Q: The target is an Ecp2 effector domain-containing protein from Xylariales, and the binder is an 89-residue minibinder.

Target sequence: MAPLSKFGIAFSAAASASALGTGWPTEGSQAGKIRVYSWDQGEQVGCLTSAGKWTASTDACDTFTATALGPVTLDIVWTKLEIETSGGSQCWFPDSSTMELVCDASVSDTLWLHSADFQTDVLVHGRSLDSYVPLNGRAPTGDEAVALKSAGQSWDGDNYQLIWVKN

Starting design: GKVSAEEFKDLEKAAHDLVHQADDAGSEVLQLQFMTVYLKAHDLYLIVKKGDAAGPGALSPEVQDEIYQAYQELKVKKDALKAKLEALQ

Modelled complex:
């Protein structure tokens, strides 16, 4: 399969690099923002707070630390990540009945992945889900911060992904 | 071009459905392999969609041929992975 980097010059004219973020780290640690990306619209629509909630208010964006833990090589290289809030909390889905994304000091046993082989470099969690929706069905407005859940298998409505913008 | 944005979107959706089926079957390896097809199809969907919006000739014949080749390779890969998934069920 031809590498997507071969199409990079032809591809950049339609999707701006700022819309896709700076890419999750493949080595070391970075401080940055986790931005909420609209899959079908191809644009950033907010960020995560320290609680792991989606807000449209840039003042409420937490500064996360993303640390590359090492590769998992299959057909392509996937990178395992450790992700922490400014307060040192990790993020996961402690209630499997809702799949709500929660950043909390008690969270452990995470499995975050990404691959830099993709132009659309989104965060993938260990249940092979990349898409999130508002827990209560509504995107945030104003200063609101709304909880996210894993979208599951449904394609109904808009889906959102998590991308990285390093400081 | 030779492959429409809709064909890539269809491939993207089919691969994403198979990610979930691989999850249900308990195969993390197949999940990541279907995720690879899904994300590559999405990248190519965006390229074709934006090329279409830019008008005829925005993508060179050489790029169009490479996109077509990538589409065929992804379809073959998806079908091979689906056969592996069916063997687990």
């Amino acid at each position: 399969m031809a590498p997507l980097s071969k199409f990079g010059i032809a591809f950049s004219a339609a999707a701006s690099a700022s819309a896709l973020g700076t890419g999750w780290p493949t080595e070391g640690s970075q401080a940055g923002k986790i931005r909420v990306y609209s899959w079908d619209q191809g644009e950033q629509v907010g960020c995560l707070t320290s609680a792991g909630k989606w807000t449209a208010s840039t003042d409420a964006c937490d500064t996360f630390t993303a640390t590359a833990l090492g590769p998992v090589t299959l057909d392509i290289v996937w990178t395992k990540l450790e992700i922490e809030t400014s307060g040192g909390s990790q993020c996961w889905f402690p209630d499997s009945s809702t799949m709500e994304l929660v950043c909390d000091a008690s969270v452990s046993d995470t499995l975050w992945l990404h691959s830099a082989d993709f132009q659309t470099d989104v965060l993938v969690h260990g249940r092979s889900l990349d898409s999130y929706v508002p827990l209560n069905g509504r995107a945030p407005t104003g200063d609101e911060a709304v909880a996210l859940k894993s979208a599951g298998q449904s394609w109904d409505g808009d889906n959102y992904q998590l991308i990285w913008v390093k400081n | 071009g030779k492959v429409s944005a809709e064909e890539f979107k269809d491939l993207e959706k089919a691969a994403h459905d198979l990610v979930h089926q691989a999850d249900d079957a308990g195969s993390e390896v197949l999940q990541l392999q279907f995720m690879t097809v899904y994300l590559k199809a999405h990248d190519l969907y965006l390229i074709v969609k934006k090329g279409d919006a830019a008008g005829p000739g925005a993508l060179s014949p050489e790029v169009q041929d490479e996109i077509y080749q990538a589409y065929q390779e992804l379809k073959v890969k998806k079908d091979a992975l689906k056969a592996k998934l069916e063997a687990l069920q």

How does this design sit on the target?

A: Binder helix 2 supplies most of the interface, laying Leu32, Met35, Thr36 and Leu39 across a hydrophobic patch around target Trp78 and Phe118. Helix 1 meets target Trp39, Asp40 and Trp155, and helix 3 reaches target Phe7. Every structure and binding outcome here is computed, and none is measured.

Q: Call the best design so far the parent. Is H16M/L39S/L74K predicted to favour or disfavour binding?

A: Binder His16 hydrogen-bonds to target Asp130, Leu39 touches target Trp39 and Phe118, and binder Leu74 has no steady partner. The mutant is predicted to disfavour binding. It cannot be placed reliably, so lost hydrophobic contact at position 39 is only a possible cause.

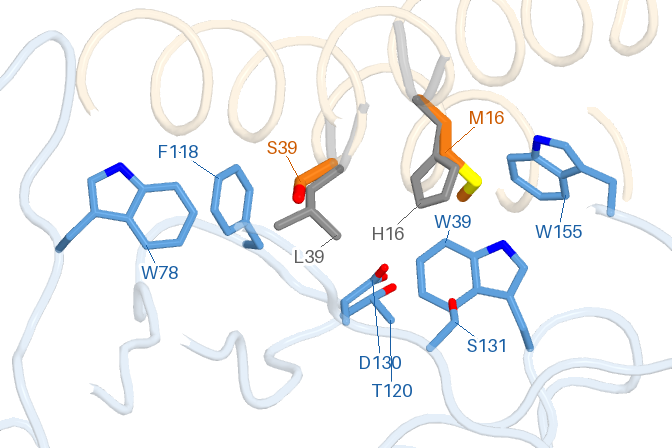
H16M and L39S overlaid on the parent's pose near target Trp39, Phe118 and Asp130, with old side chains gray, new ones orange and target residues blue. Dashes in these pictures mark polar contacts in a single prediction; the description keeps to bonds found in a majority of the models.

Q: Does K40W/D43E/Q64D improve predicted binding?

A: Binder Lys40 rests against target Phe118, Asp43 hydrogen-bonds to target Gln119 and Thr120, and Gln64 makes no lasting contact. Yes, predicted binding goes up, and this becomes the parent. Trp40 spans target Leu4, Ile76 and Phe118, while Glu43 bonds to the target's Thr120 backbone. Either could contribute, but their effects are not separated.

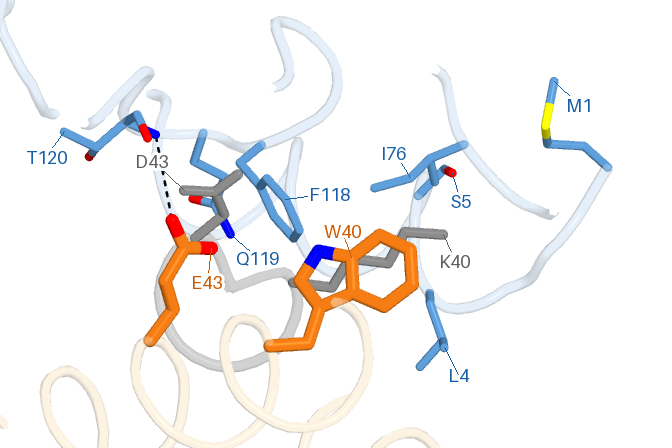
K40W and D43E beside target Leu4, Ile76, Phe118 and Thr120.

Q: How should K13N/L46V rank against the parent?

A: Binder Lys13 grazes target Gln153, and Leu46 leans on target Trp39. The predictions put the mutant below the parent. Neither new residue holds a contact, and valine may be too short to reach the tryptophan.

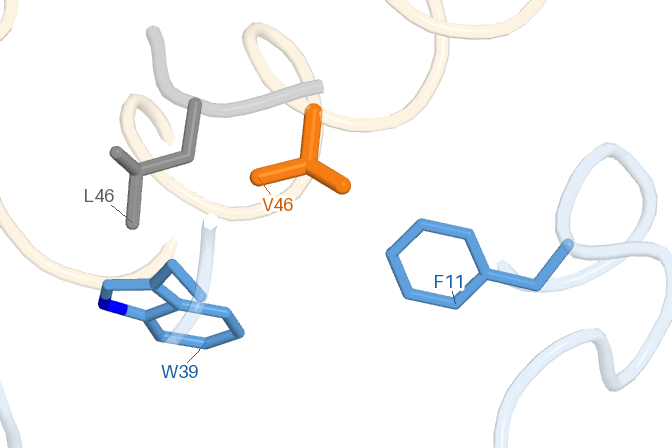
L46V with target Phe11 and Trp39.

Q: How would E12D/H20N/L32M change the interaction?

A: Binder Glu12 has no steady partner here, His20 touches target Arg127, and Leu32 nestles among target Val72, Leu74, Trp78 and Leu113. The mutations are expected to weaken it. Met32 keeps those neighbours but loses a backbone hydrogen bond to target Trp78, and Asn20 only brushes target Arg127 and Ser128. Either loss could matter.

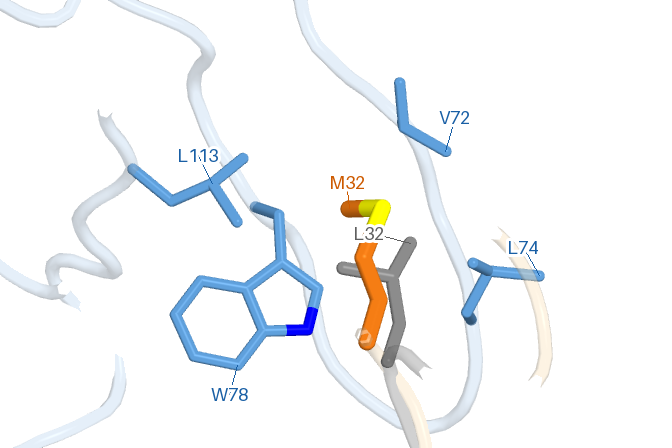
L32M among target Val72, Leu74, Trp78 and Leu113.

Q: Do the predictions favour K13Q/M35L?

A: Binder Lys13 skims target Gln153, while Met35 lies against target Trp78 and Ser128. They disfavour it. Gln13 makes only glancing contact, and Leu35 keeps target Trp78 but trades Ser128 for Val124. Flexible methionine may fit this partly polar spot better than branched leucine.

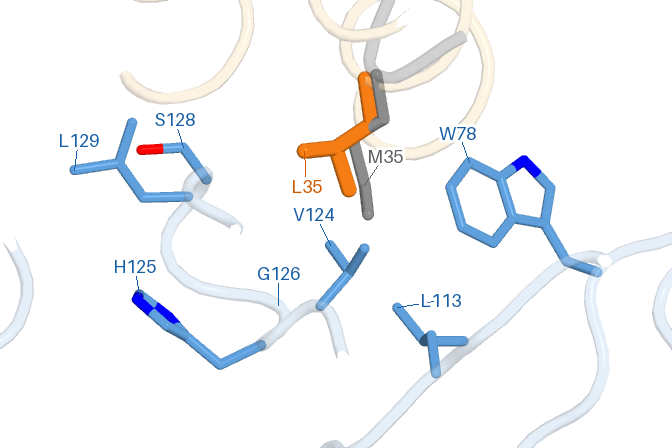
M35L near target Trp78, Val124 and Ser128.

Q: Is K13Q/H20I/E43D expected to bind better?

A: Binder Lys13 is at the fringe, His20 meets target Arg127, and Glu43 bonds to the target's Thr120 backbone. No, it is predicted to bind worse. Gln13 touches target Gln153 and Ile20 retains target Arg127, but Asp43 loses the hydrogen bond. Glutamate's reach may help in this parent, although aspartate makes that bond in the starting design.

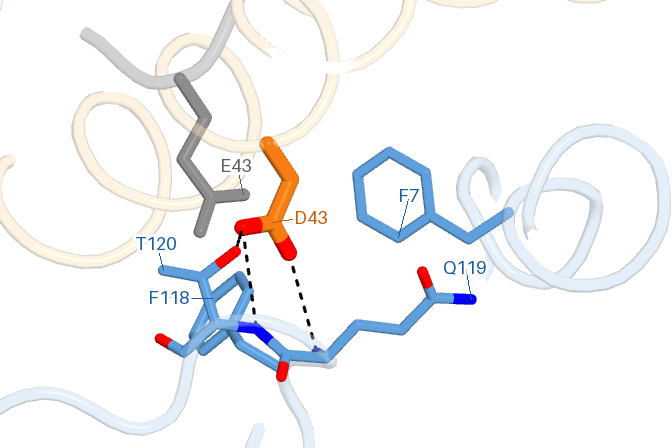
E43D beside target Phe118, Gln119 and Thr120.

Q: Where does W40K/K84E rank?

A: Binder Trp40 covers target Leu4, Ile76 and Phe118, and Lys84 has no regular contact. Predicted binding ranks far above the parent's, so the mutant takes over. The binder shifts, and the restored Lys40 touches target Phe7, Ile9 and Phe118 and bonds to the Asp117 backbone. Binder Lys9 also regains a salt bridge to target Asp40 that was lost with K40W/D43E/Q64D. The new seating may explain the gain, though an indirect charge effect from Glu84 is possible.

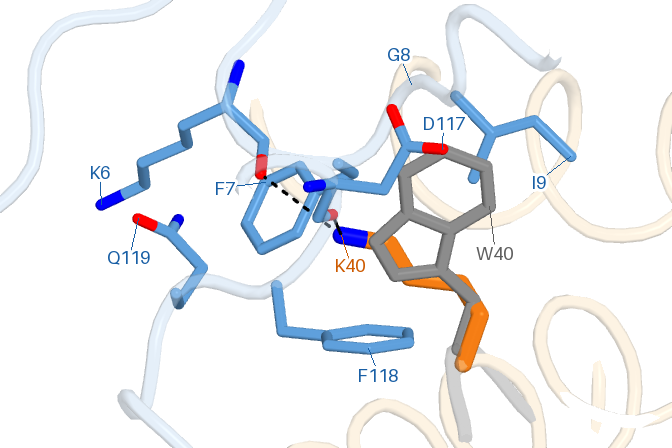
W40K, with the earlier binder overlaid on the new pose, near target Phe7, Ile9, Asp117 and Phe118.

Q: What would F8L/E12I/H20G/V76A do to the interaction?

A: Of these binder residues, only Glu12 now has steady contacts, hydrogen-bonding to target Trp39 and touching Trp155. The modelled interaction strengthens, and all four mutations carry forward. In a shifted pose, Ile12 lies against both tryptophans, while binder Lys9 adds contact with target Trp39 and a bond to the Trp155 backbone. A hydrophobic side chain plausibly suits these rings, but the other mutations may help the binder settle.

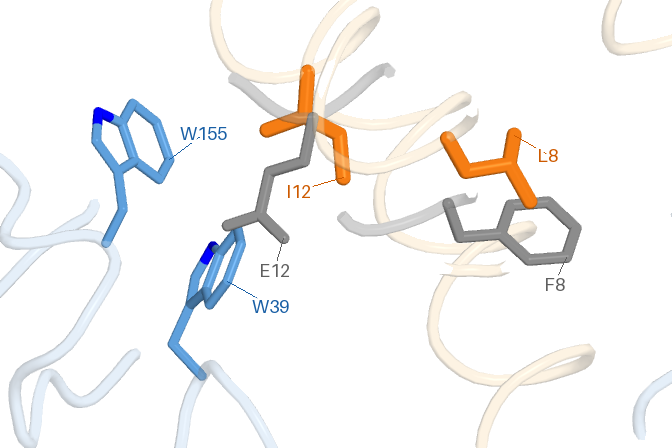
E12I and F8L with target Trp39 and Trp155.

Q: Does L32Y/H42M favour or disfavour modelled binding?

A: Binder Leu32 contacts target Trp78 and Arg127, and His42 hydrogen-bonds to both the backbone and side chain of target Trp39. It strongly disfavours modelled binding. Tyr32 adds target Val72 and Leu74, but Met42 moves to target Trp155, and the shifted binder loses its Lys9 salt bridge. Methionine cannot reproduce histidine's hydrogen bonds, which may be the cost.

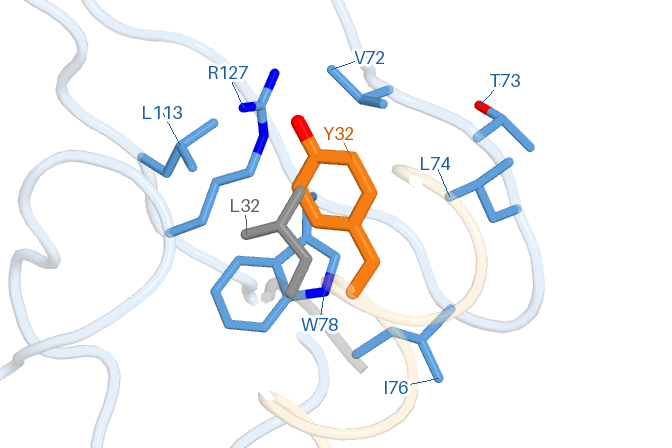
L32Y among target Val72, Leu74, Trp78 and Arg127.

Q: Does K13E/L39F/H42K/L46F raise predicted affinity?

A: Binder Lys13, Leu39 and His42 meet target Trp155, Phe118 and Trp39 respectively, and Leu46 lies along target Gln41 and Gly42. No, predicted affinity falls sharply. Phe39 gains hydrophobic neighbours and Lys42 pairs with target Asp130, but the pose changes and binder Lys9 loses its hold on target Trp39 and Asp40. The new contacts apparently do not compensate for leaving that loop.

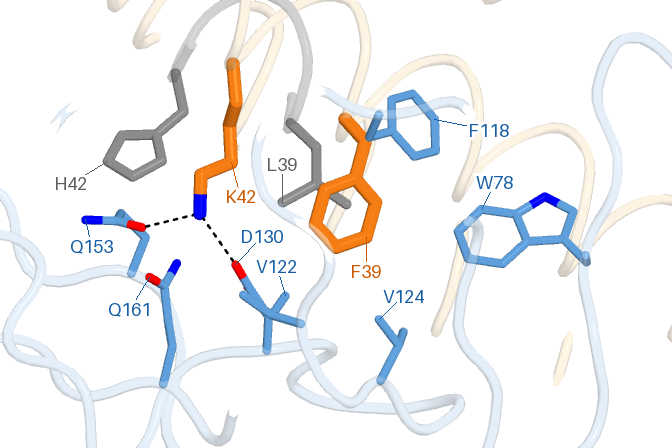
L39F and H42K near target Trp78, Phe118, Asp130 and Gln153.

Q: How does E28V/Q31L/L46R/E66L compare with the parent?

A: Binder Glu28 forms a salt bridge with target Arg127, Gln31 bonds to target Ser128, Leu46 touches target Gln41 and Gly42, and Glu66 meets target Phe7. Its computed binding ranks far below. Arg46 finds hydrogen bonds to target Trp39 and Gln161 in a shifted pose, but Val28 and Leu31 make little contact. Removing two polar partners from a polar target loop probably contributes.

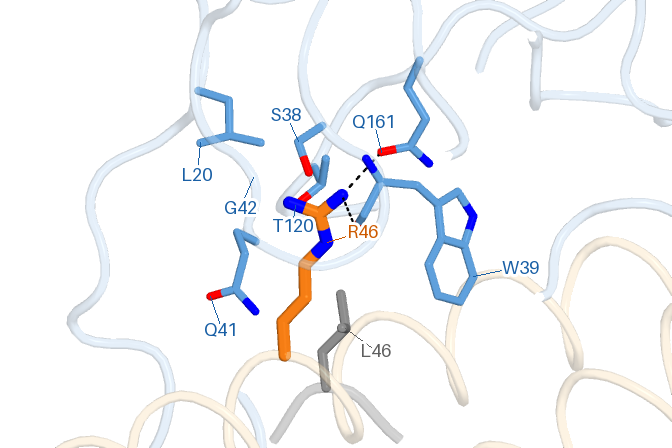
L46R with target Trp39, Gln41, Gly42 and Gln161.

Q: How would K9D/E43W/I47W/K49Y affect the interaction?

A: Binder Lys9 and Lys49 both pair with target Asp40, Glu43 bonds to the target's Gln119 backbone, and Ile47 touches target Phe7 and Phe11. It is predicted to weaken greatly. Both new tryptophans find aromatic neighbours as the binder moves, but both salt bridges vanish. Target Asp40 may also repel the new Asp9.

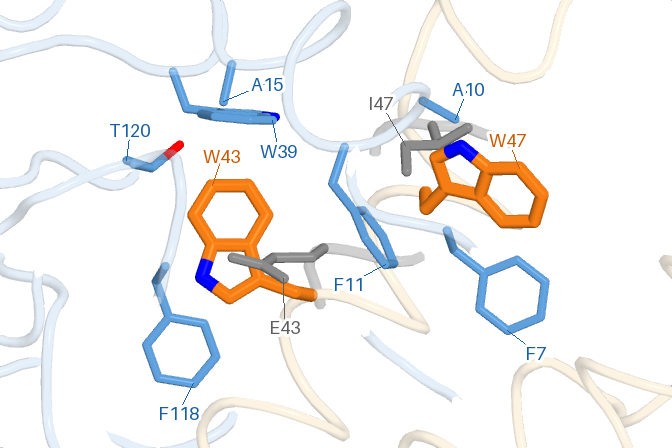
E43W and I47W near target Phe7, Phe11, Trp39 and Thr120.

Q: Would I12F/E66D be favourable or unfavourable?

A: Binder Ile12 sits against target Trp39 and Trp155, and Glu66 against target Phe7. It is computed to be very unfavourable for binding. Neither replacement keeps a steady contact, and the binder shifts, again breaking the Lys9 salt bridge. Phenylalanine may be too bulky beside the tryptophans, or aspartate too short for target Phe7.

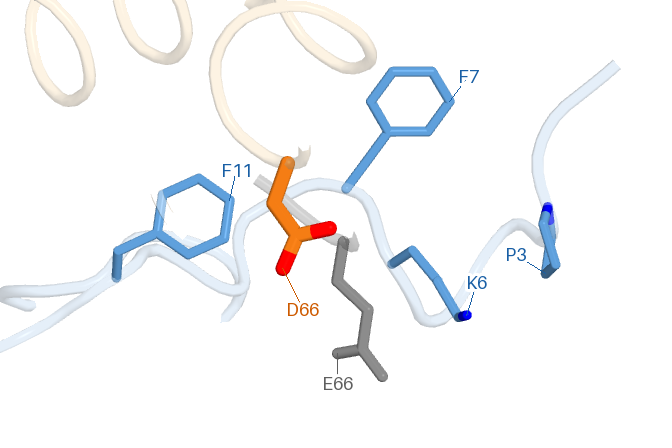
E66D with target Lys6, Phe7 and Phe11.

Q: Is K40E/H42S/L46H/E66R predicted to bind more tightly?

A: Binder Lys40 touches target Met1 and Phe118, His42 and Leu46 hold the target loop from Trp39 to Gly42, and Glu66 meets target Phe7. No, predicted binding is far worse. In the altered pose, Glu40 pairs with target Lys6, His46 bonds to target Trp39, and Arg66 bonds to the target backbone. Ser42, however, has no steady partner. Every mutant replacing His42 so far fares much worse, which suggests it matters, though none changes it alone.

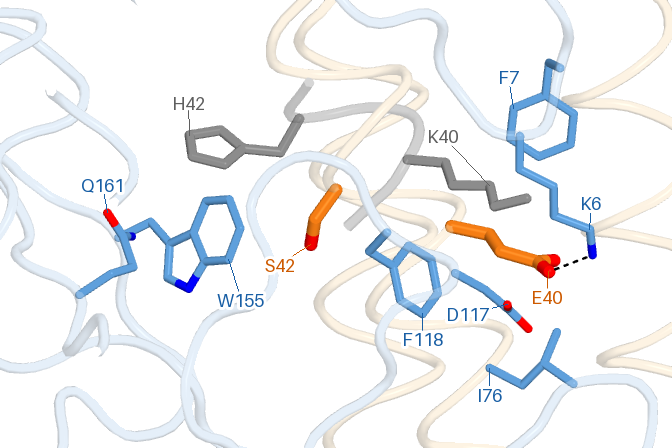
K40E and H42S near target Lys6, Phe7, Phe118 and Trp155.

Q: Where should K13M/G51W/I67Y be placed?

A: Binder Lys13 rests on target Trp155, Ile67 rests on target Phe7, and Gly51 has no lasting contact. The predictions place it below the parent. Met13 keeps its neighbour, Trp51 finds none, and Tyr67 merely grazes target Ser16. Losing the isoleucine's fit may encourage the accompanying shift, which costs binder Lys9 its salt bridge.

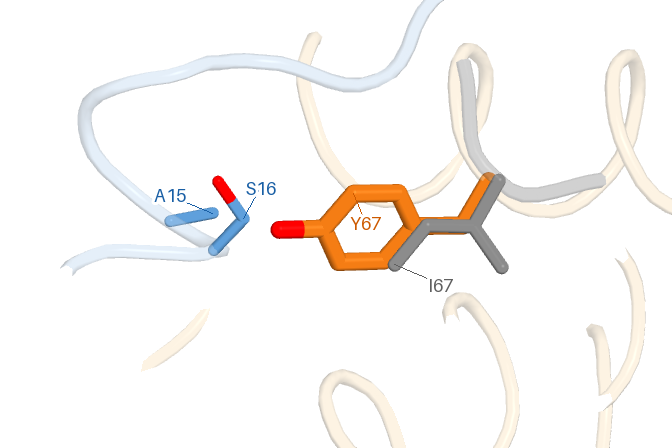
I67Y, with the earlier binder overlaid on the new pose, near target Ala15 and Ser16.

Q: How would L39F/G51A/P56G/A80E alter the interaction?

A: Among these binder residues, only Leu39 has a steady partner, target Phe118. Predicted binding stays about the same, and the parent is kept. Phe39 also reaches target Trp78, Val122, Val124 and Leu129, but the pose shifts and binder Gln31 loses its bond to target Ser128. Gains and losses may cancel. This suggests that L39F alone does not explain the drop with K13E/L39F/H42K/L46F.

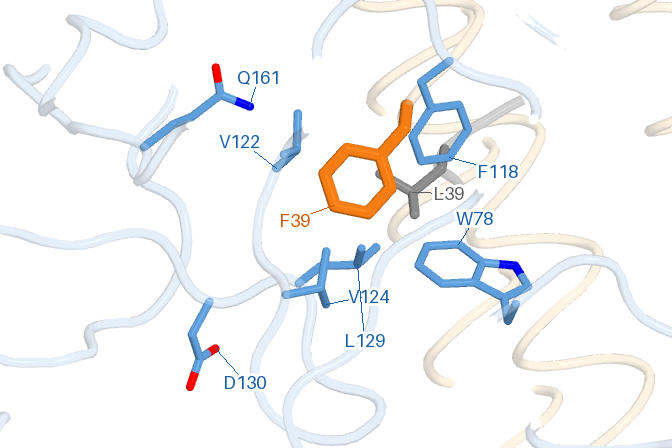
L39F among target Trp78, Phe118, Val122, Val124 and Leu129.

Q: Which design comes out best overall?

A: The one carrying F8L/E12I/H20G/D43E/Q64D/V76A/K84E, with binder position 40 back to lysine. It is predicted to bind far better than the start, with a confidently modelled interface.

Final design: GKVSAEELKDLIKAAHDLVGQADDAGSEVLQLQFMTVYLKAHELYLIVKKGDAAGPGALSPEVDDEIYQAYQELKAKKDALKAELEALQ

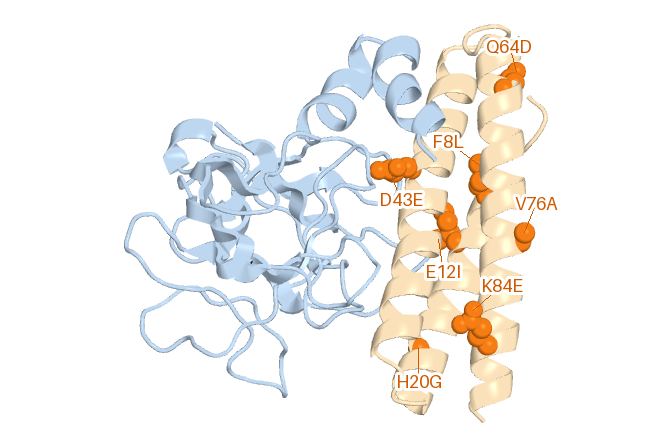
The whole final complex, with the target pale blue, the binder pale orange and side chains that differ from the start as orange spheres.

Q: What does this target want from a binder?

A: The predictions favour a firm hold around target Trp39, Asp40 and Trp155. On the binder, that means positive charges at 9 and 49, a compact hydrophobic residue such as isoleucine at 12, and hydrogen-bonding rings at Tyr38, His42 and Tyr45.

They also favour hydrophobic side chains at binder positions 32, 35 and 39 over target Trp78 and Phe118, flanked by the binder's long, charged Lys40 and Glu43. Binder Glu28 and Gln31 give target Arg127 and Ser128 polar partners, while binder Ile47 and Ile67 cover target Phe7.

The predictions argue against stripping those polar partners or adding aromatic bulk that displaces the binder, since new contacts repeatedly fail to pay when the Lys9 salt bridge breaks. Because the mutations come in groups, each single-position preference remains an inference.